Changing a nanobody against a Bacillota nucleotidyl transferase domain protein

The target was a polymerase nucleotidyl transferase domain-containing protein from Bacillota.

Target sequence: MVYTLEEISRRVRPVAEKYKLKAVYVFGSYARGEANEDSDIDLLIDDTNSGLRGLAYGGLCYDLEEALEKEISFLTVDSLEGPCRRKSDVYFRENVSRERRKIYAVA

Starting nanobody, numbered sequentially along the chain: EVQLVESGGGLVQPGGSLRLSCAASGFDLEVVYSYWVRQAPGKGLEWVSEIDEETGSTKYADSVEGRFTISRDNAKNTLYLQMNSLRPEDTAVYYCAKIYRGPGGILKPDHSRGQGTLVTVSS

All structures and binding effects here were predicted, and experiments might show otherwise.

Once Y35W was made in CDR1 for the first trial, the predicted interaction with the target stayed about as it was. Y35 had no steady contact, whereas tryptophan lay against target G58 and Y62 and hydrogen-bonded to Y62. The salt bridge from binder E54 to target R85 disappeared, perhaps offsetting that gain. The starting design remained the current lead.

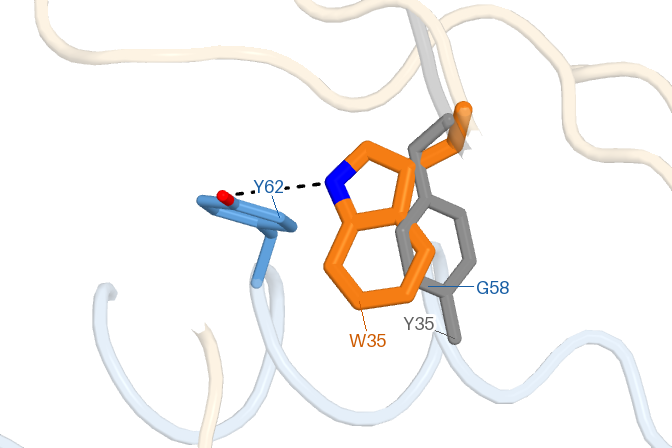
Y35W beside target G58 and Y62, with the old binder laid onto the new pose, the old side chain gray, the new one orange and target residues blue. Throughout, dashed lines are the polar contacts of just the one model drawn; the discussion ignores those that don't recur across predictions.

The G104H variant, changed in CDR3, was predicted to bind more strongly. Glycine had offered only a backbone hydrogen bond to target D89. Histidine also hydrogen-bonded to D89 and rested against target S88, D89 and F92, probably covering a helical surface that glycine could not reach. Binder E50 also gained a hydrogen bond to the backbone of target G58. G104H was carried forward.

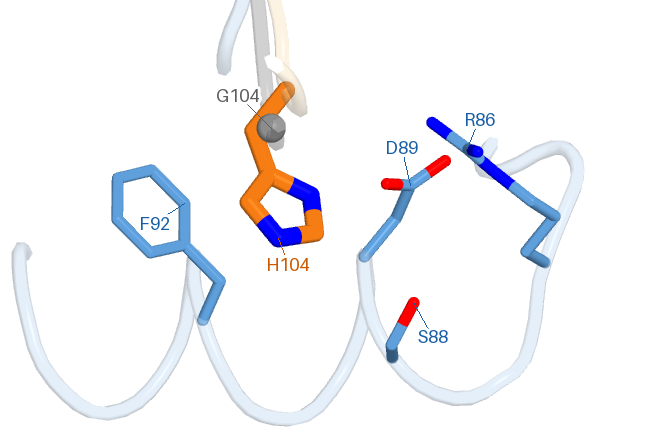
G104H with target R86, S88, D89 and F92.

Under E50Y+K59H in CDR2, computed affinity went down. E50 had hydrogen-bonded to the backbone of target Y57, G58 and G59, while tyrosine only grazed target G54 and L55. H59 lost the lysine's contacts with target L55 and A56. A carboxylate suits the exposed backbone NH groups at the start of a helix, so its removal was a plausible cause, though neither change was tested alone.

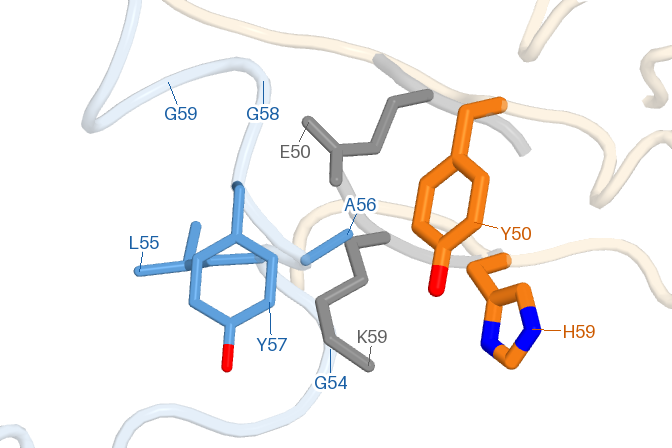
E50Y+K59H with target G54, L55, A56, Y57, G58 and G59.

Once H104A+G105D+I106P was introduced into CDR3, the modelled interaction was severely undermined. H104 had engaged target S88, D89 and F92, and I106 had touched target L75 and F92. The variant could not be placed reliably, so its contacts were unknown. Removing the histidine ring, adding a charge and constraining the backbone with proline could each have contributed.

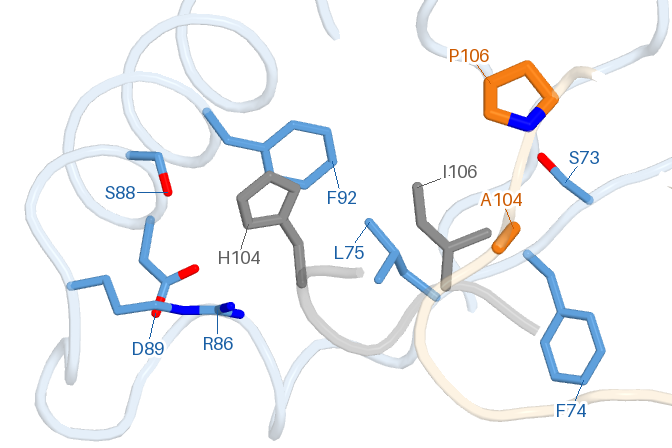
H104A and I106P laid onto the earlier design's pose, with target S73, F74, L75, R86, S88, D89 and F92.

The D28T+I106L+H111R variant was expected to bind more strongly. In CDR3, L106 kept target L75 and exchanged F92 for F27, S73 and F74, a largely hydrophobic patch. R111 replaced the histidine's hydrogen bond to target E65 with salt bridges to target D40 and E71. Position 28 in CDR1 had no steady contact before or after. Better shape fit, charge pairing or both may have helped, and all three changes entered the current lead.

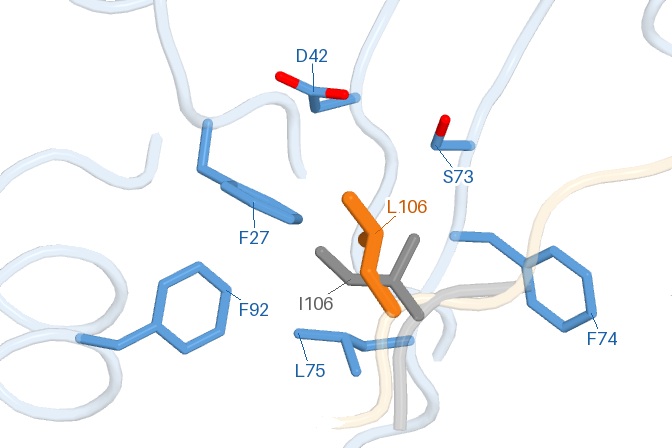
I106L with target F27, D42, S73, F74, L75 and F92.

Under D52H+K108H, predicted affinity fell sharply. Position 52 in CDR2 only brushed target G54 with either side chain. In CDR3, K108 had formed a salt bridge with target D40, whereas histidine simply leaned on target S73. Histidine is shorter and mostly uncharged at neutral pH, so the lost charge pair seemed the likelier cause.

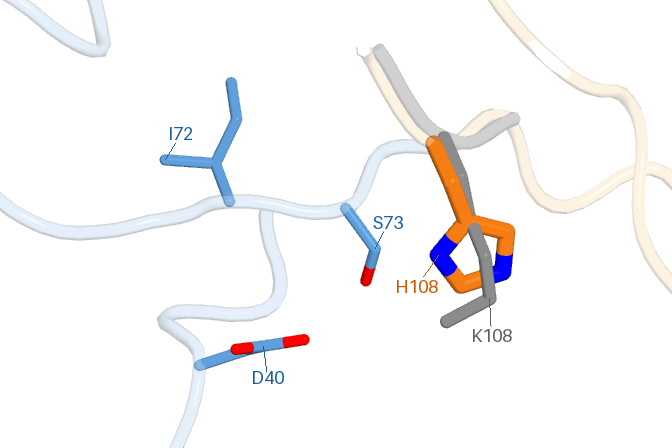
K108H with target D40, I72 and S73.

With Y33Q+R111G in place, the computed interaction was greatly weakened. Y33 in CDR1 had rested against target Y57, but glutamine found no steady partner. Glycine at binder position 111 gave up the salt bridges to target D40 and E71. The whole binder also shifted, and the cost could not be divided between the lost ring and the lost charge.

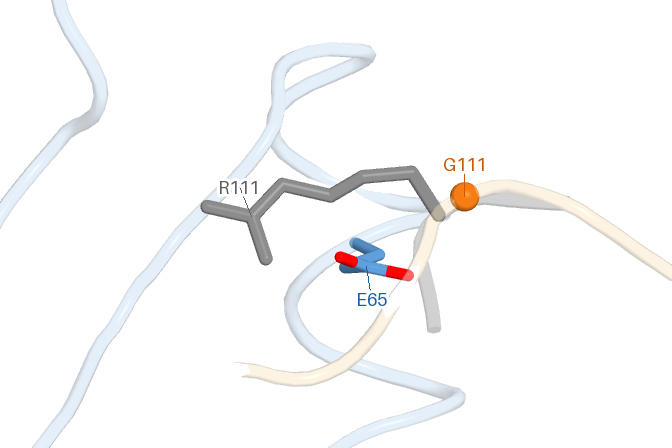
R111G near target E65, with the old binder laid onto the new pose.

The P109W variant was predicted to bind about as strongly as the current lead. This CDR3 proline had touched target C61, E65 and I72. Tryptophan left I72 and spread along the target helix to G58 and Y62, while the contacts of binder W47 and E50 rearranged. The site apparently had room for a large ring but gained nothing overall from it, and proline stayed.

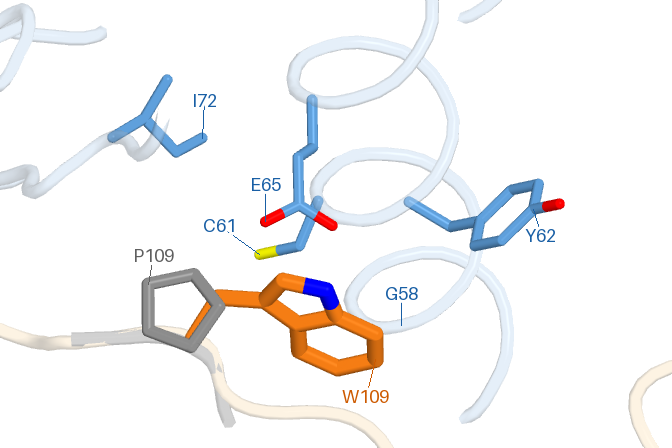
P109W with target G58, C61, Y62, E65 and I72.

Under E50L+K59M in CDR2, modelled affinity dropped steeply. E50 had hydrogen-bonded to the backbone of target A56, Y57 and G58, and K59 to that of target G51. Both replacements merely lay against target L55. Together, the changes suggested that hydrophobic contact was a poor substitute for polar groups facing this stretch of backbone.

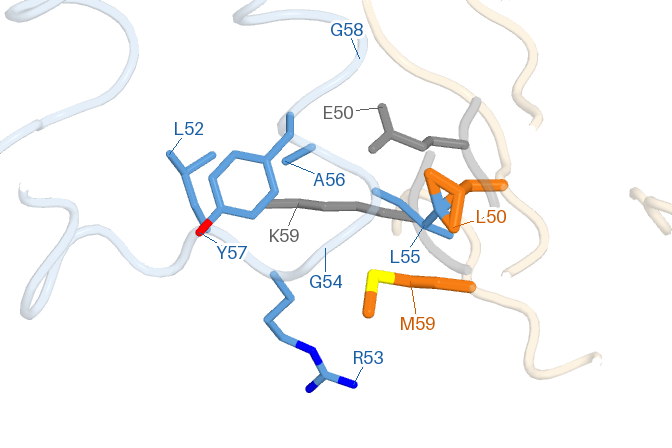
E50L+K59M with target L52, R53, G54, L55, A56, Y57 and G58.

Once S57A+I99L was made, the predicted interaction was badly undermined. Binder S57 in CDR2 had only skimmed target L55, and alanine made no steady contact. In CDR3, I99 had met target Y57, but leucine met target C61 instead. Binder Y33 and E50 also lost their hold on Y57, suggesting that even modest changes could unsettle the cluster around that tyrosine.

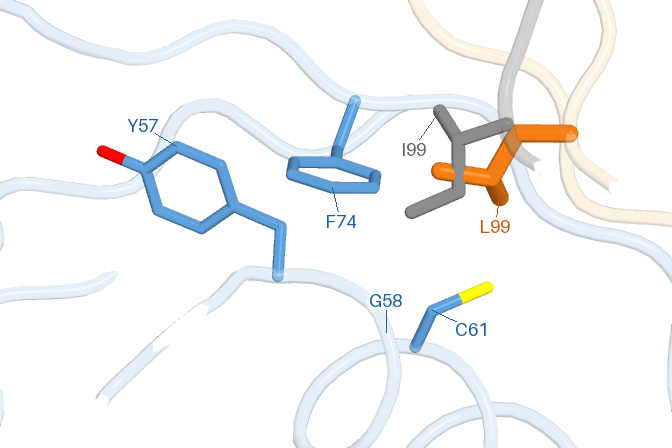
I99L with target Y57, G58, C61 and F74.

The L106R variant was expected to bind about as well as the current lead. Arginine at this CDR3 site kept target F27, S73 and L75, traded F74 for F92, and formed a salt bridge with target D42. Its long hydrocarbon stem probably stood in for leucine, while the cost of stripping water from its charge may have cancelled the new pairing. Leucine was retained.

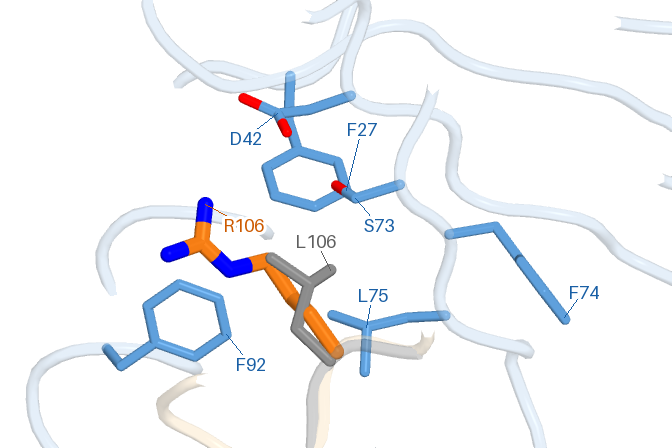
L106R with target F27, D42, S73, F74, L75 and F92.

Under E50H+H104Y+L106I, computed affinity went far down. H50 in CDR2 hydrogen-bonded to the backbone of target L55 instead of A56, Y57 and G58. In CDR3, Y104 touched target D89 and F92 but lacked the hydrogen bond to D89, and I106 withdrew from target F27, S73 and F74. Any of these losses could have mattered, although every variant lacking E50 had fared worse.

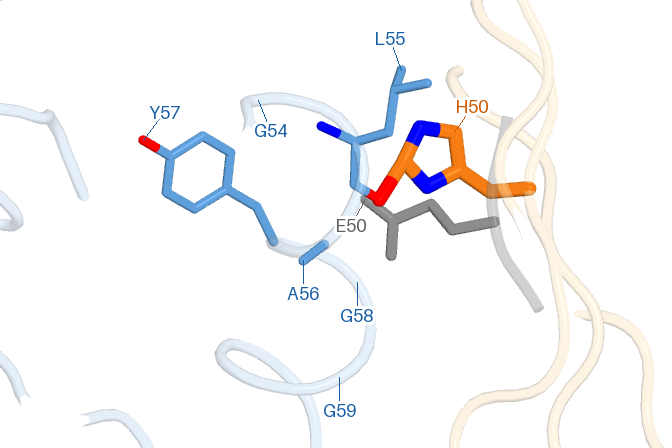
E50H with target G54, L55, A56, Y57, G58 and G59.

After Y33Q+T58L, the modelled interaction was much weaker. Glutamine in CDR1 lost the tyrosine's contact with target Y57 and scarcely reached target L55, and binder I99 came away from Y57 too. Binder position 58 in CDR2 went from a faint touch on L55 to no steady contact. The missing ring seemed the likelier cause, though T58L could not be excluded.

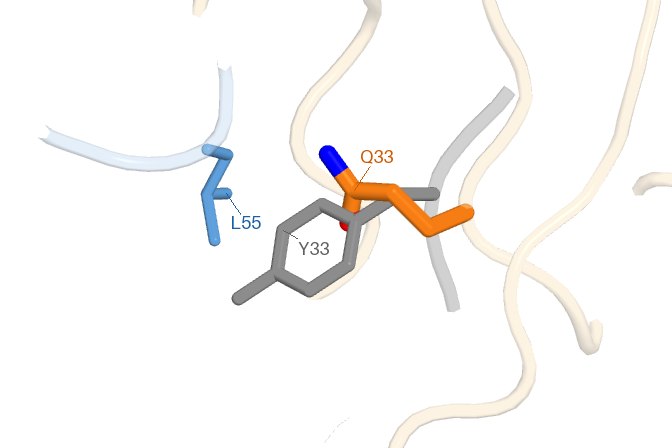
Y33Q near target L55, with the old binder laid onto the new pose.

The H104R variant was predicted to bind about as strongly as the current lead. Arginine in CDR3 kept the contact with target F92, but not the contact with S88 or the hydrogen bond to D89. This hinted that histidine's advantage over glycine owed more to reaching F92 than to that particular hydrogen bond. Histidine stayed.

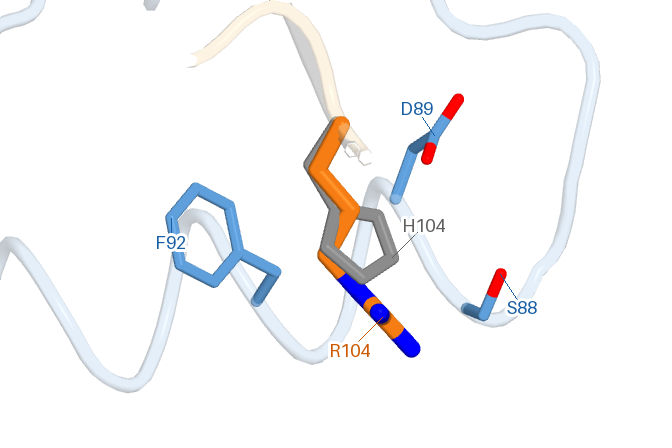
H104R with target S88, D89 and F92.

Under K59G+G105A+L107F, expected affinity declined. In CDR3, A105 remained at the fringe of target F74 and L75, and F107 kept the leucine's contact and backbone hydrogen bond with F74. The clearer difference lay in CDR2, where glycine lost the lysine's hydrogen bond to the backbone of target G51 and its contact with target L55. That loss may have explained the decline, but it was not isolated.

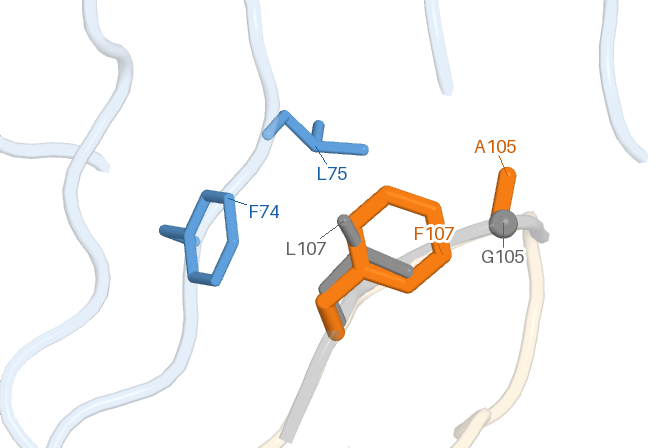
L107F and G105A with target F74 and L75.

Once S57T+G102L was made, the predicted interaction was strengthened. Binder S57 had only grazed target L55, and neither T57 in CDR2 nor L102 in CDR3 had a steady contact, so direct contacts did not explain the gain. Elsewhere, binder V37 and R111 reached target Y62, and K108 hydrogen-bonded to the backbone of target I72, possibly through altered loop shape. Both changes joined the current lead.

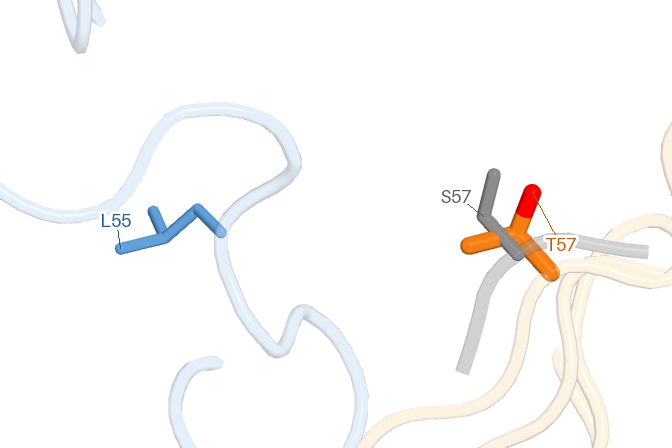
S57T with target L55.

The Y33H+Y35R+R111K variant was computed to bind far less strongly. In CDR1, H33 lost target Y57, and position 35 moved from target G58 to Y62. R111 had by now been lying against Y62 and pairing with target E66, whereas lysine only brushed target E65 and E71. Keeping a ring at 33 and a positive charge at 111 did not preserve their contacts in this combination.

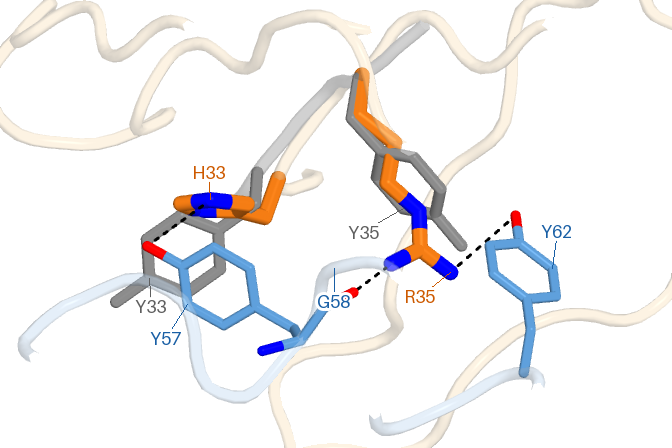
Y35R and Y33H with target Y57, G58 and Y62, with the old binder laid onto the new pose.

Under Y100A in CDR3, predicted affinity held about steady. Neither tyrosine nor alanine had a lasting contact with the target, which probably explained why such a large side chain was dispensable. Binder Y35 gained a contact with target Y62 without clear benefit, and the change was not kept.

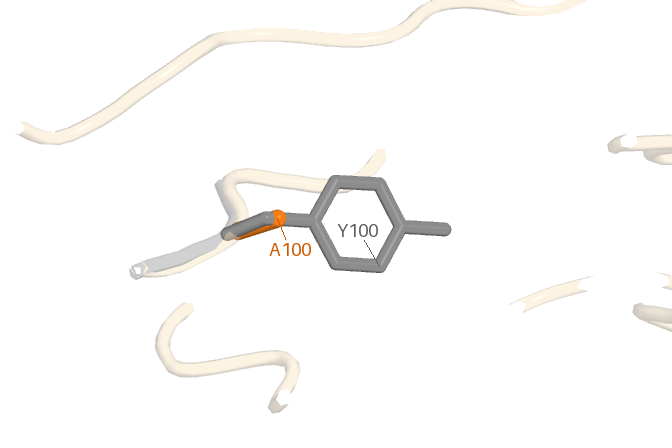
Y100A, with no target residue close enough to be drawn.

Once Y33R was made in CDR1, the modelled interaction was severely weakened. Arginine hydrogen-bonded to the backbone of target G54 but abandoned target Y57, and binder R111 exchanged its contact with target Y62 for E65. This trial isolated position 33, supporting the inference that the contact between the two tyrosines was worth more than a new polar bond nearby.

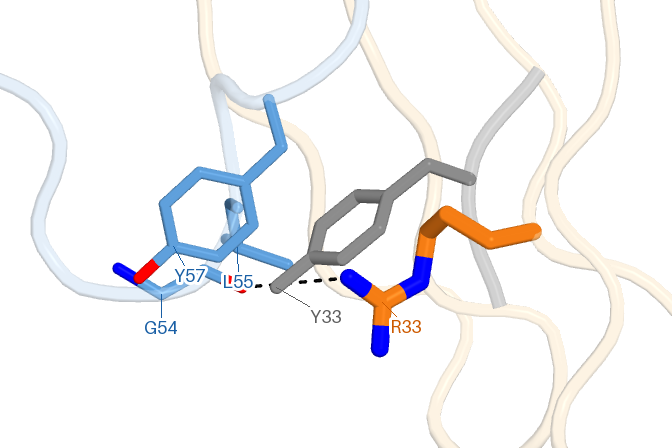
Y33R with target G54, L55 and Y57.

The best design overall carried D28T+S57T+G102L+G104H+I106L+H111R. It was predicted to bind far better than the starting nanobody, with moderate confidence in the modelled interface.

Final sequence: EVQLVESGGGLVQPGGSLRLSCAASGFTLEVVYSYWVRQAPGKGLEWVSEIDEETGTTKYADSVEGRFTISRDNAKNTLYLQMNSLRPEDTAVYYCAKIYRLPHGLLKPDRSRGQGTLVTVSS

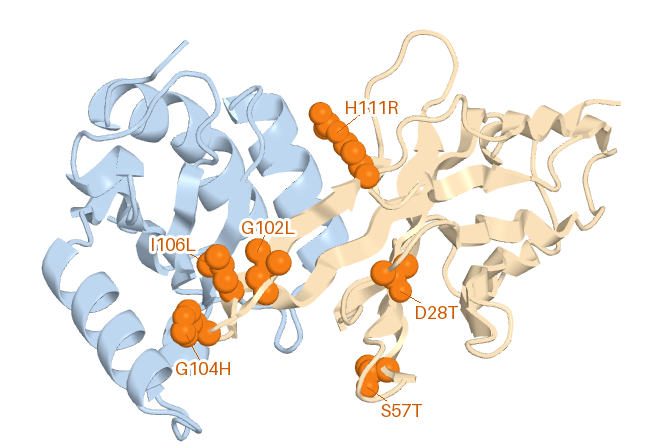
The whole final complex, with the target pale blue, the binder pale orange and side chains that differ from the start as orange spheres.

The predictions favored a binder that surrounded target Y57, with tyrosine at 33 and isoleucine at 99 against it and glutamate at 50 hydrogen-bonding to the backbone at the start of its helix. Of these, only Y33 was changed alone. Binder Y35 and the hydrophobic framework residues V37, L45 and W47 covered the neighboring surface from target A56 to Y62.

In CDR3, they favored a side chain at 104 that reached target F92, such as histidine or arginine, and leucine or arginine at 106 against target F27 and L75. Binder 107 paired its backbone with target F74, while lysine at 108 and arginine at 111 suited the acidic target residues D40, E66 and E71. Tryptophan at 35 or 109 brought no clear predicted gain. The changes to avoid were those that pulled the binder off Y57, replaced E50, or removed the positive charges facing the acidic patch, even when new contacts formed elsewhere.